The target is a DUF1573 domain-containing protein from Bacteroidota.

Target sequence: MKKIFLLALTIVAMAACNPGTTDETMDASVIETDGSLKEPAFDFNGVTAWDFGKIIEGERVEHTFKFKNTGKANLVIASCTASCGCTIPEWPKEAIAPGESGEIKVEFNSSGKSDMVTKDITIMANTNPVKTVLQIKVFVDKKTAE

Starting binder sequence: DDDDGYYSYDDIANRIMYIIMNIMVALMELEWALLKKRGKGNKKAYKEMMKGFYKIMKKFDKILFGDQ

Computed backbone of the complex, before any changes:
């Protein structure tokens, strides 16, 4: 892995140092015909938030955010993190090719929570921007004795 | 007056991370393609490669977007 990191650093430095040496020899497999870089894209089909509705404290609920890579390059997720009280038990560890789909499974444990709870899930990937935010909402009825 | 092309730190950090991630992804895809061509694309090798990627990205995430 150190060798890959060192090579990556060298490539970035060369790109920064040689802006005036580019010509039409750029590899077309990386560059669109309009000169832009090929990039992946998340498409959650408009579903980037999920409302669990009302649950009782102590319950565990889960939702799976499904997405498609509608971009033109492989999509690679580097991390999925959630705010306190949530876990990301499952997210794609392999590259998602253009046109392929993936899933992000979010679990929420309502113990020690009450009322309206909103939590963010942050995905870091080789997309632009590199961070994508999903959200869950839930109303937690407090489990109390009379 | 001469401050044409004003960028926020977040815009710059995003651009740097985007470049790093895509270079790393390209290198990993090349290595993986060579392993598969030789019939040696096993899950353990892939997971080890991805572990290194996650570790490096976590470090850059902290440097660019978070406090140490």
């Amino acid at each position: 892995m150190k060798k890959i990191f060192l090579l990556a650093l060298t490539i970035v430095a060369m790109a920064a140092c040689n802006p005036g040496t580019t010509d039409e020899t750029m590899d077309a497999s990386v560059i669109e015909t309009d000169g832009s870089l090929k990039e992946p894209a998340f498409d959650f089909n408009g579903v980037t938030a999920w409302d669990f509705g009302k649950i009782i404290e102590g319950e565990r609920v889960e939702h799976t955010f499904k997405f498609k890579n509608t971009g033109k390059a492989n999509l690679v997720i580097a991390s999925c993190t959630a705010s306190c009280g949530c876990t990301i038990p499952e997210w794609p560890k392999e590259a998602i090719a253009p046109g392929e789909s993936g899933e992000i499974k979010v679990e929420f444990n309502s113990s020690g929570k009450s009322d309206m709870v909103t939590k963010d899930i942050t995905i870091m990937a080789n997309t632009n921007p590199v961070k994508t935010v999903l959200q869950i909402k839930v109303f937690v009825d407090k489990k109390t004795a009379e | 007056d001469d401050d044409d092309g004003y960028y926020s730190y977040d815009d710059i950090a995003n651009r740097i991370m985007y470049i790093i991630m895509n270079i790393m992804v390209a290198l990993m895809e090349l290595e993986w393609a060579l392993l598969k061509k030789r019939g040696k694309g096993n899950k353990k090798a892939y997971k080890e490669m991805m572990k290194g990627f996650y570790k490096i990205m976590k470090k850059f995430d902290k440097i660019l977007f978070g406090d140490q």

All structures and outcomes here are computed predictions, not laboratory measurements.

## Step 1: Asn22 and Tyr46

After the binder mutations Asn22 to Tyr and Tyr46 to Asn, predicted binding drops sharply from the baseline, the best design so far. Asn22, in the binder's first helix, originally hydrogen-bonds to target Asn126. Tyr46, in the second, lies against target Glu94 and hydrogen-bonds to the backbone of Ala95. The variant cannot be placed reliably, and either mutation could be responsible. Both are discarded.

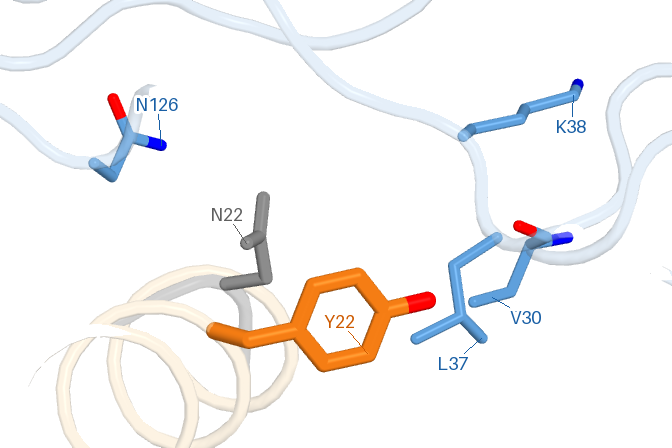
Asn22 to Tyr, with the old side chain in gray, the new one in orange, and target Val30, Leu37, Lys38 and Asn126 in blue. In every panel, a dashed line is a polar contact in that particular model; some don't hold up in repeat predictions, and the text doesn't count them.

## Step 2: Phe53

The computed verdict on Phe53 to Ser is greatly reduced binding. In the baseline, this second-helix ring covers target Val76 and Ala78, whereas the variant has no dependable binding position. Serine is probably too small to replace the ring's bulk, whether at the interface or within the binder. Phe53 stays.

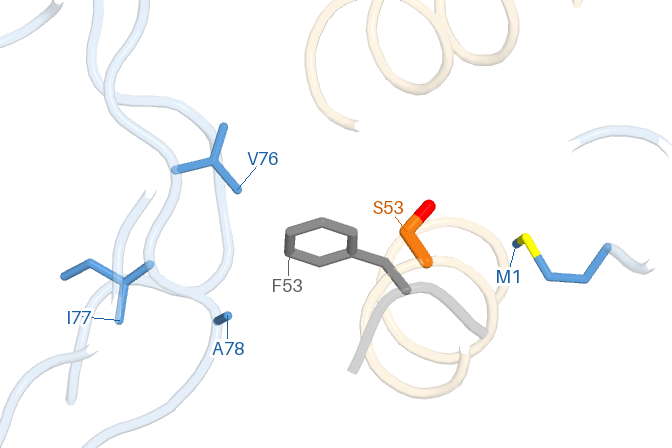
Phe53 to Ser, overlaid on the earlier design's pose, with target Val76, Ile77 and Ala78.

## Step 3: Met17 and Met50

With Met17 to Gln and Met50 to Ile, expected binding deteriorates severely. Met17, in the first helix, nestles against target Met124 and Val130, while Met50, in the second, only grazes Val76 and Lys93. No convincing complex emerges. A polar amide may suit the nonpolar patch at Met17 poorly, but the effects cannot be separated. Neither mutation is kept.

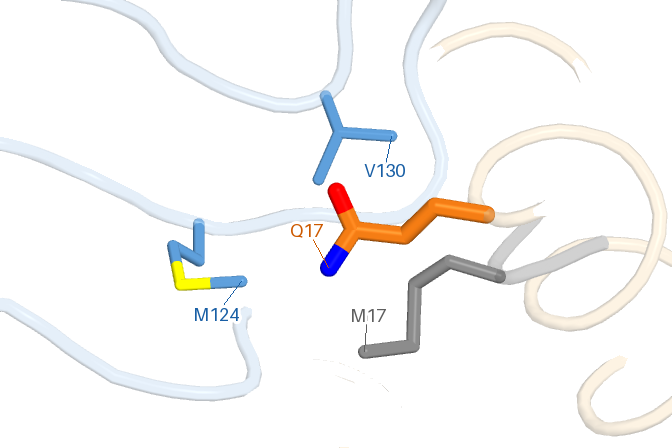
Met17 to Gln, with target Met124 and Val130.

## Step 4: Tyr54

With Tyr54 to Phe, the binder is predicted to grip the target about as well as before. Either ring rests against target Ala78, Trp91 and Lys93 from the second helix, so the tyrosine hydroxyl appears to contribute little. The baseline retains Tyr54.

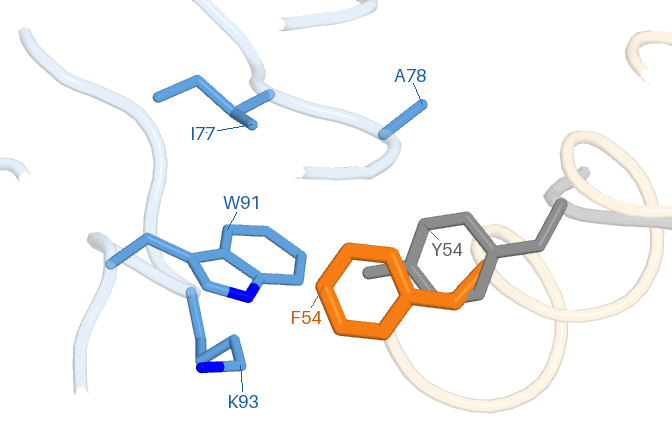
Tyr54 to Phe, with target Ala78, Trp91 and Lys93.

## Step 5: Met17 and Phe60

Pairing Met17 to Gln with Phe60 to Met is unfavorable for modelled binding. Gln17 still reaches target Val130 but loses Met124. Nearby, binder Asn14 loses its contact with target Pro129 and its hydrogen bonds to Asn128 and the Val130 backbone. Neither side chain at binder position 60 engages the target consistently. Suspicion therefore falls on Gln17, shared with step 3, although it is never tested alone. The pair is rejected.

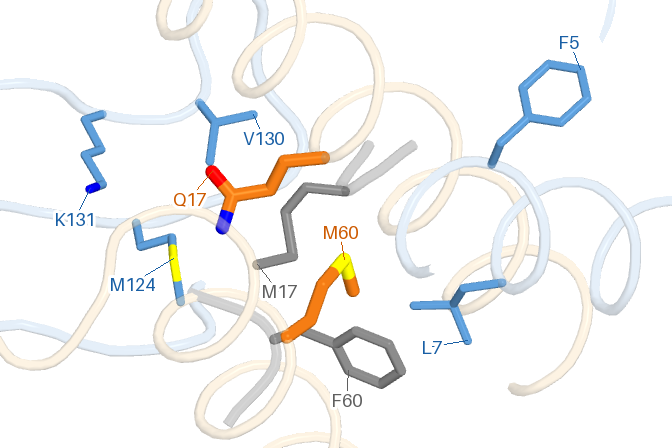
Met17 to Gln and Phe60 to Met, with target Phe5, Leu7, Met124, Val130 and Lys131.

## Step 6: Phe53 and Asp61

The variant carrying Phe53 to Tyr and Asp61 to Met is predicted to be about as effective a binder as the baseline. The binder shifts, and Tyr53 does not maintain the contacts with target Val76 and Ala78. Farther along the second helix, Met61 gives up the salt bridge to target Lys131, keeps Met124, and adds Ala78 and Ser79. Binder Met17 and Met21 lose target Met124, and binder Phe65 loses Lys131.

The new contacts may offset these losses. Tolerance of Tyr53 also suggests that serine's problem in step 2 is missing bulk more than the loss of particular contacts. The baseline is unchanged.

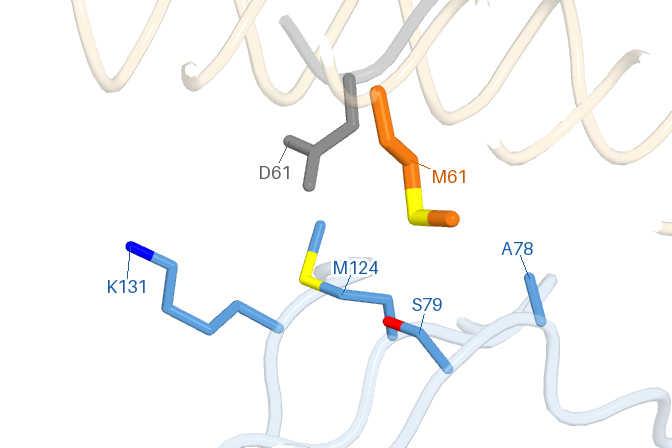
Asp61 to Met, with target Ala78, Ser79, Met124 and Lys131.

## Step 7: Ile23 and Phe60

After Ile23 to Thr and Phe60 to Ala, computed binding moves neither up nor down appreciably. Ile23, in the first helix, touches target Ile11 and Val12, but the smaller, more polar threonine does not. Binder position 60 remains without a lasting contact. The binder repositions, and its Phe65 leaves target Val130. These contacts seem dispensable in this setting, but neither mutation is adopted here.

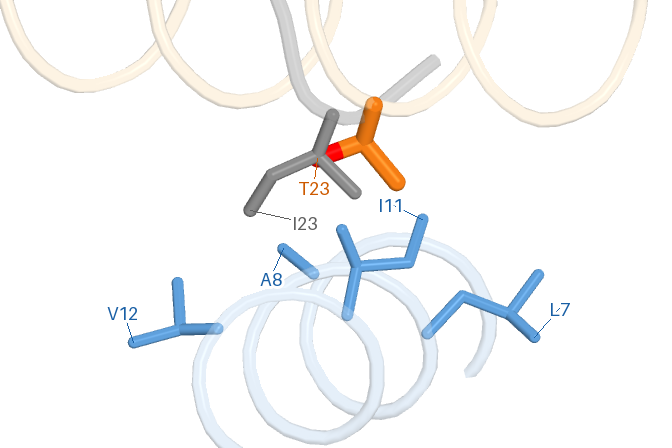
Ile23 to Thr, with target Leu7, Ala8, Ile11 and Val12.

## Step 8: Ile23 and Val25

For Ile23 to Val with Val25 to Ala, the predicted verdict is much weaker binding. Ile23 originally meets target Ile11 and Val12, and Val25, also in the first helix, fits against Val76 and Asn126. The variant's placement is uncertain. Since position 23 tolerates threonine, which is similar in size to valine, trimming Val25 is the likelier cause. The baseline stands.

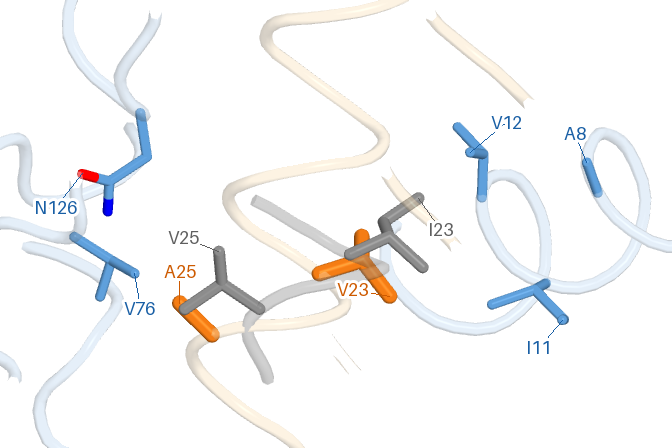
Val25 to Ala and Ile23 to Val, with target Ala8, Ile11, Val12, Val76 and Asn126.

## Step 9: Glu31

With Glu31 to Lys, expected binding holds steady. Neither side chain at this first-helix position makes a persistent contact with the target, which probably explains why even a charge reversal matters so little. Glu31 remains.

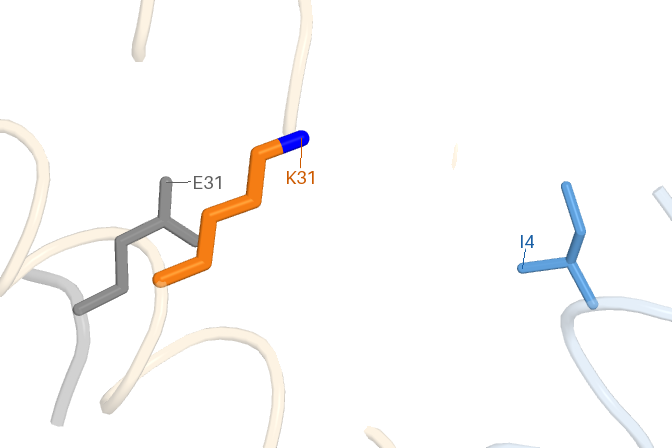
Glu31 to Lys, with target Ile4.

## Step 10: Met57

With Met57 to Trp, the binder grips the target far worse in the model. Met57 extends from the second helix onto target Ala78, and with tryptophan no trustworthy arrangement is found. The broad, rigid indole may be too large for a space that flexible methionine can occupy. The mutation is dropped.

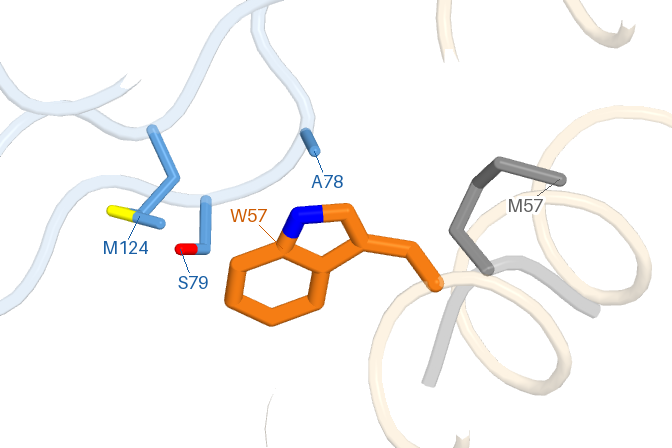
Met57 to Trp, with target Ala78, Ser79 and Met124.

## Step 11: Asn22 and Glu31

Together, Asn22 to Leu and Glu31 to Asp are predicted to be highly unfavorable for binding. Leucine cannot reproduce the side-chain hydrogen bond from Asn22 to target Asn126, and the complex is left poorly defined. Glu31 has no regular target partner and tolerates lysine, which points toward Leu22, though aspartate could also weaken the helix. Both mutations are set aside.

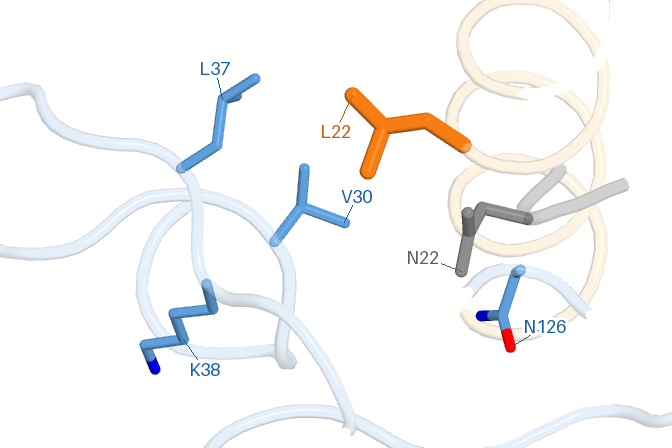
Asn22 to Leu, with target Val30, Leu37, Lys38 and Asn126.

## Step 12: Tyr54

Tyr54 to Arg gives a stronger predicted binder than the baseline. Arginine preserves the contacts with target Ala78, Trp91 and Lys93 and adds hydrogen bonds to the backbone of Ile77 and Lys93. Its long stem can pack much as the rings do, while its guanidinium group donates hydrogen bonds to carbonyl oxygens. That combination likely explains the gain. Arg54 enters the baseline.

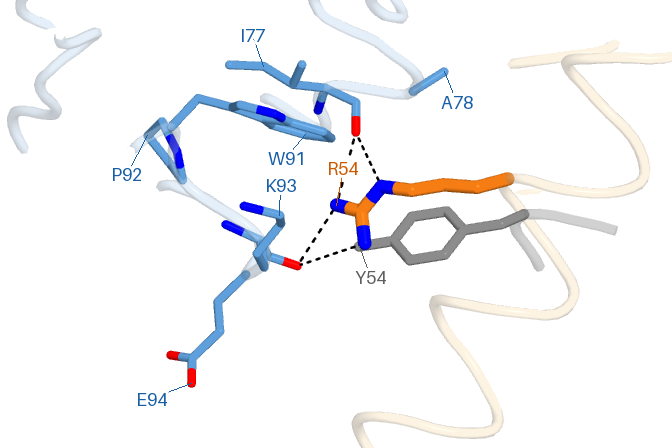
Tyr54 to Arg, with target Ile77, Ala78, Trp91 and Lys93.

## Step 13: Asp10 and Ile23

After Asp10 to Tyr and Ile23 to Thr, modelled binding moves upward. In the first helix, Tyr10 just brushes target Lys131, where aspartate had no stable contact, and Thr23 gives up isoleucine's contact with target Val12. The hydrogen bond from binder Asn22 to target Asn126, missing in the step 12 model, returns. The mutated residues' own contacts hardly explain the improvement, and neither can be credited alone. Both are carried forward.

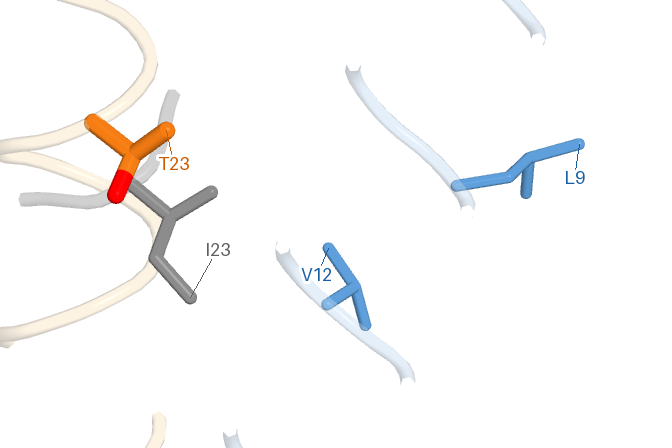
Ile23 to Thr, with target Leu9 and Val12.

## Step 14: Met21 and Tyr46

The verdict on Met21 to Ile plus Tyr46 to Arg is reduced predicted binding. Ile21, in the first helix, keeps methionine's target partners: Met124, Ala125, Asn126 and Val130. Arg46 forms a salt bridge with target Glu94 but loses tyrosine's hydrogen bond to the Ala95 backbone. Binder Asn22 and Val25 also disengage from target Asn126, and binder Glu29 loses its hydrogen bond to Asn74. Either mutation may unsettle the first helix's fit, and the salt bridge apparently does not compensate. Neither is retained.

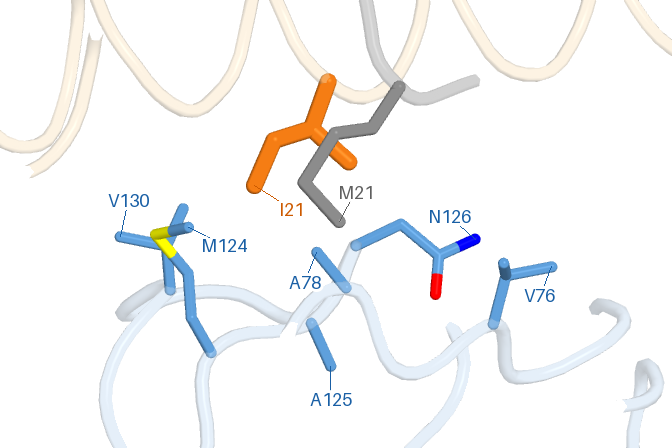
Met21 to Ile, with target Met124, Ala125, Asn126 and Val130.

## Step 15: Arg54

With Arg54 to Ser, computed binding deteriorates. Serine hydrogen-bonds to the backbone of target Ala78, but arginine's packing against Ala78, Trp91 and Lys93 disappears, along with its backbone hydrogen bonds. Binder Lys58 picks up target Ser79, while binder Val25 loses Asn126. This site seems to reward reach and packing as well as hydrogen bonding. Arg54 stays.

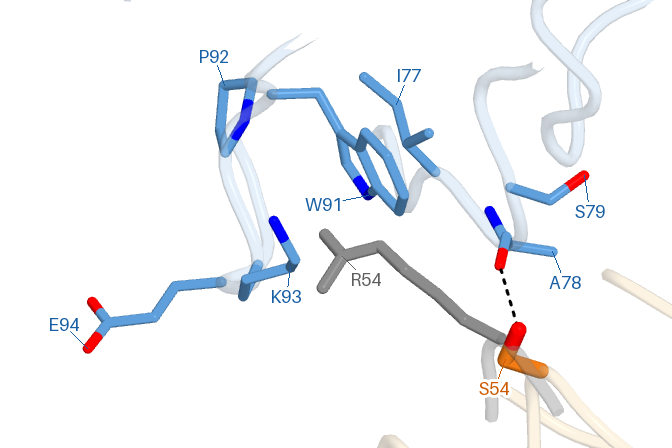
Arg54 to Ser, with target Ile77, Ala78, Ser79, Trp91 and Lys93.

## Step 16: Met21 and Asn22

With Met21 to Gln and Asn22 to Gln, the binder is expected to hold the target less well. Gln21 remains against target Met124, Ala125 and Asn126 and adds hydrogen bonds to the backbone of Ala125 and Asn126, but loses Val130. The longer Gln22 bonds to the backbone of target Lys38 instead of to Asn126. New hydrogen bonds need not help, since burying an amide costs its interactions with water. That cost or the lost contacts could account for the decline. The baseline is kept.

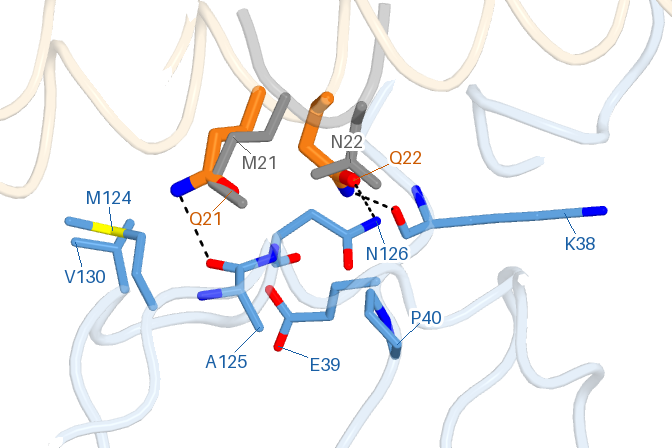
Met21 to Gln and Asn22 to Gln, with target Lys38, Met124, Ala125, Asn126 and Val130.

## Step 17: Met57 and Asp61

Combining Met57 to Ala with Asp61 to Ser is favorable for predicted binding. Both smaller side chains only skim their former target partners, Ala78 and Met124 respectively, and the salt bridge from position 61 to Lys131 disappears. Elsewhere, binder Thr23 gains contact with target Ile11, and binder Met50 with Glu94. Removing bulk may let the helices settle more comfortably, consistent with the result for Trp57, though the individual contributions are unknown. Both mutations join the baseline.

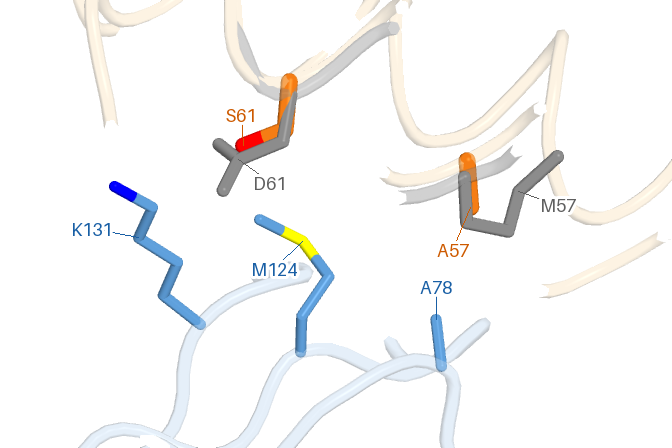
Asp61 to Ser and Met57 to Ala, with target Ala78, Met124 and Lys131.

## Step 18: Tyr6

Tyr6 to Asp yields a binder with about the same expected strength as the baseline. This position lies in a loop near the binder's N-terminus, and neither residue engages the target. Binder Thr23 loses target Ile11, with little apparent consequence. Tyr6 is retained.

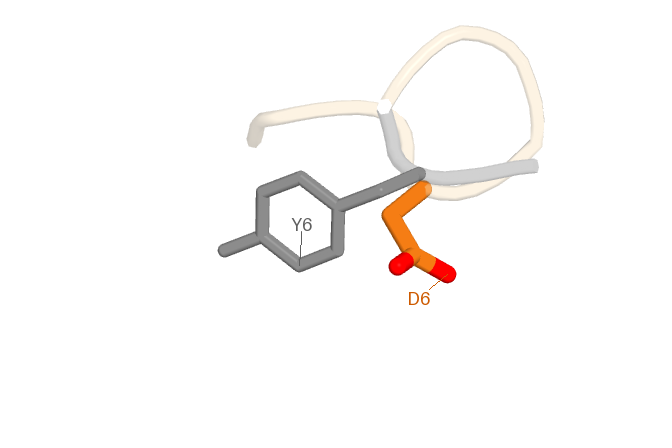
Tyr6 to Asp, with no target residue near enough to show.

## Step 19: Arg15 and Ile56

After Arg15 to Glu and Ile56 to Arg, predicted binding stays roughly level. First-helix position 15 has no consistent target partner with either charge. In the second helix, Ile56 lightly touches target Ile4 and Phe5, and arginine loses even that. The binder shifts, but these marginal contacts seem to matter little. Neither mutation is adopted.

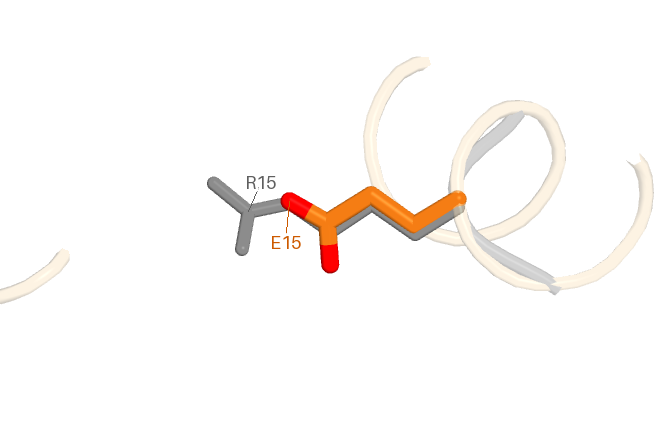
Arg15 to Glu, with the old binder overlaid on the new pose and no target residue close enough to show.

## The resulting design

The best design is the one from step 17, carrying Asp10 to Tyr, Ile23 to Thr, Tyr54 to Arg, Met57 to Ala and Asp61 to Ser. It is predicted to bind far better than the starting design, with a confidently modelled interface.

Final binder sequence: DDDDGYYSYYDIANRIMYIIMNTMVALMELEWALLKKRGKGNKKAYKEMMKGFRKIAKKFSKILFGDQ

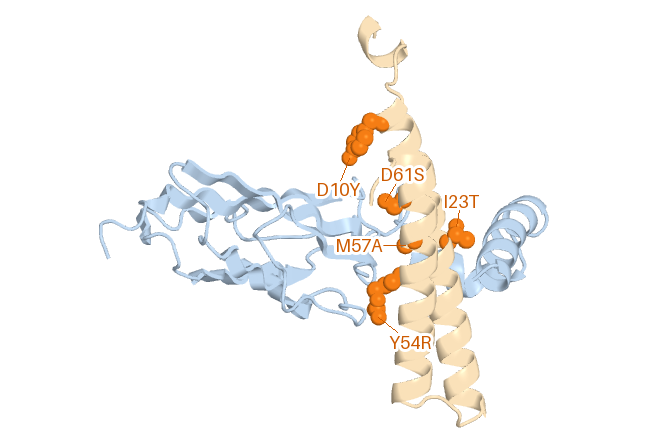
The whole final complex, with the target in pale blue, the binder in pale orange, and side chains that differ from the start as orange spheres.

## What the target wants

The predictions favor a first helix that combines nonpolar packing with well-placed hydrogen bonds. Binder Met17 and Met21 cover target Met124 and Val130, while Val25 meets Val76 and Asn126. A short amide at binder position 22 suits target Asn126. Variants replacing any of these residues fare worse, though always alongside another mutation. Binder Asn14, Tyr18 and Glu29 hydrogen-bond to target Asn128, Glu39 and Asn74, respectively, but their importance is untested.

On the second helix, the predictions favor an aromatic ring at position 53 and, most clearly, arginine at 54, which both packs against target Trp91 and bonds to nearby backbone. Binder Tyr46 is worth preserving beside target Glu94 and Ala95, and small residues at 57 and 61 work well together. In the final model, binder Phe65 extends the packing over target Met124 and Val130, and binder Asp67 pairs with Lys131. Binder positions 6, 15, 23, 31, 56 and 60 appear more forgiving.

The clearest things to avoid are serine at 53 or 54 and tryptophan at 57. The predictions also caution against glutamine at 17 or 21, alanine at 25, and replacing Asn22 with a larger or nonpolar side chain.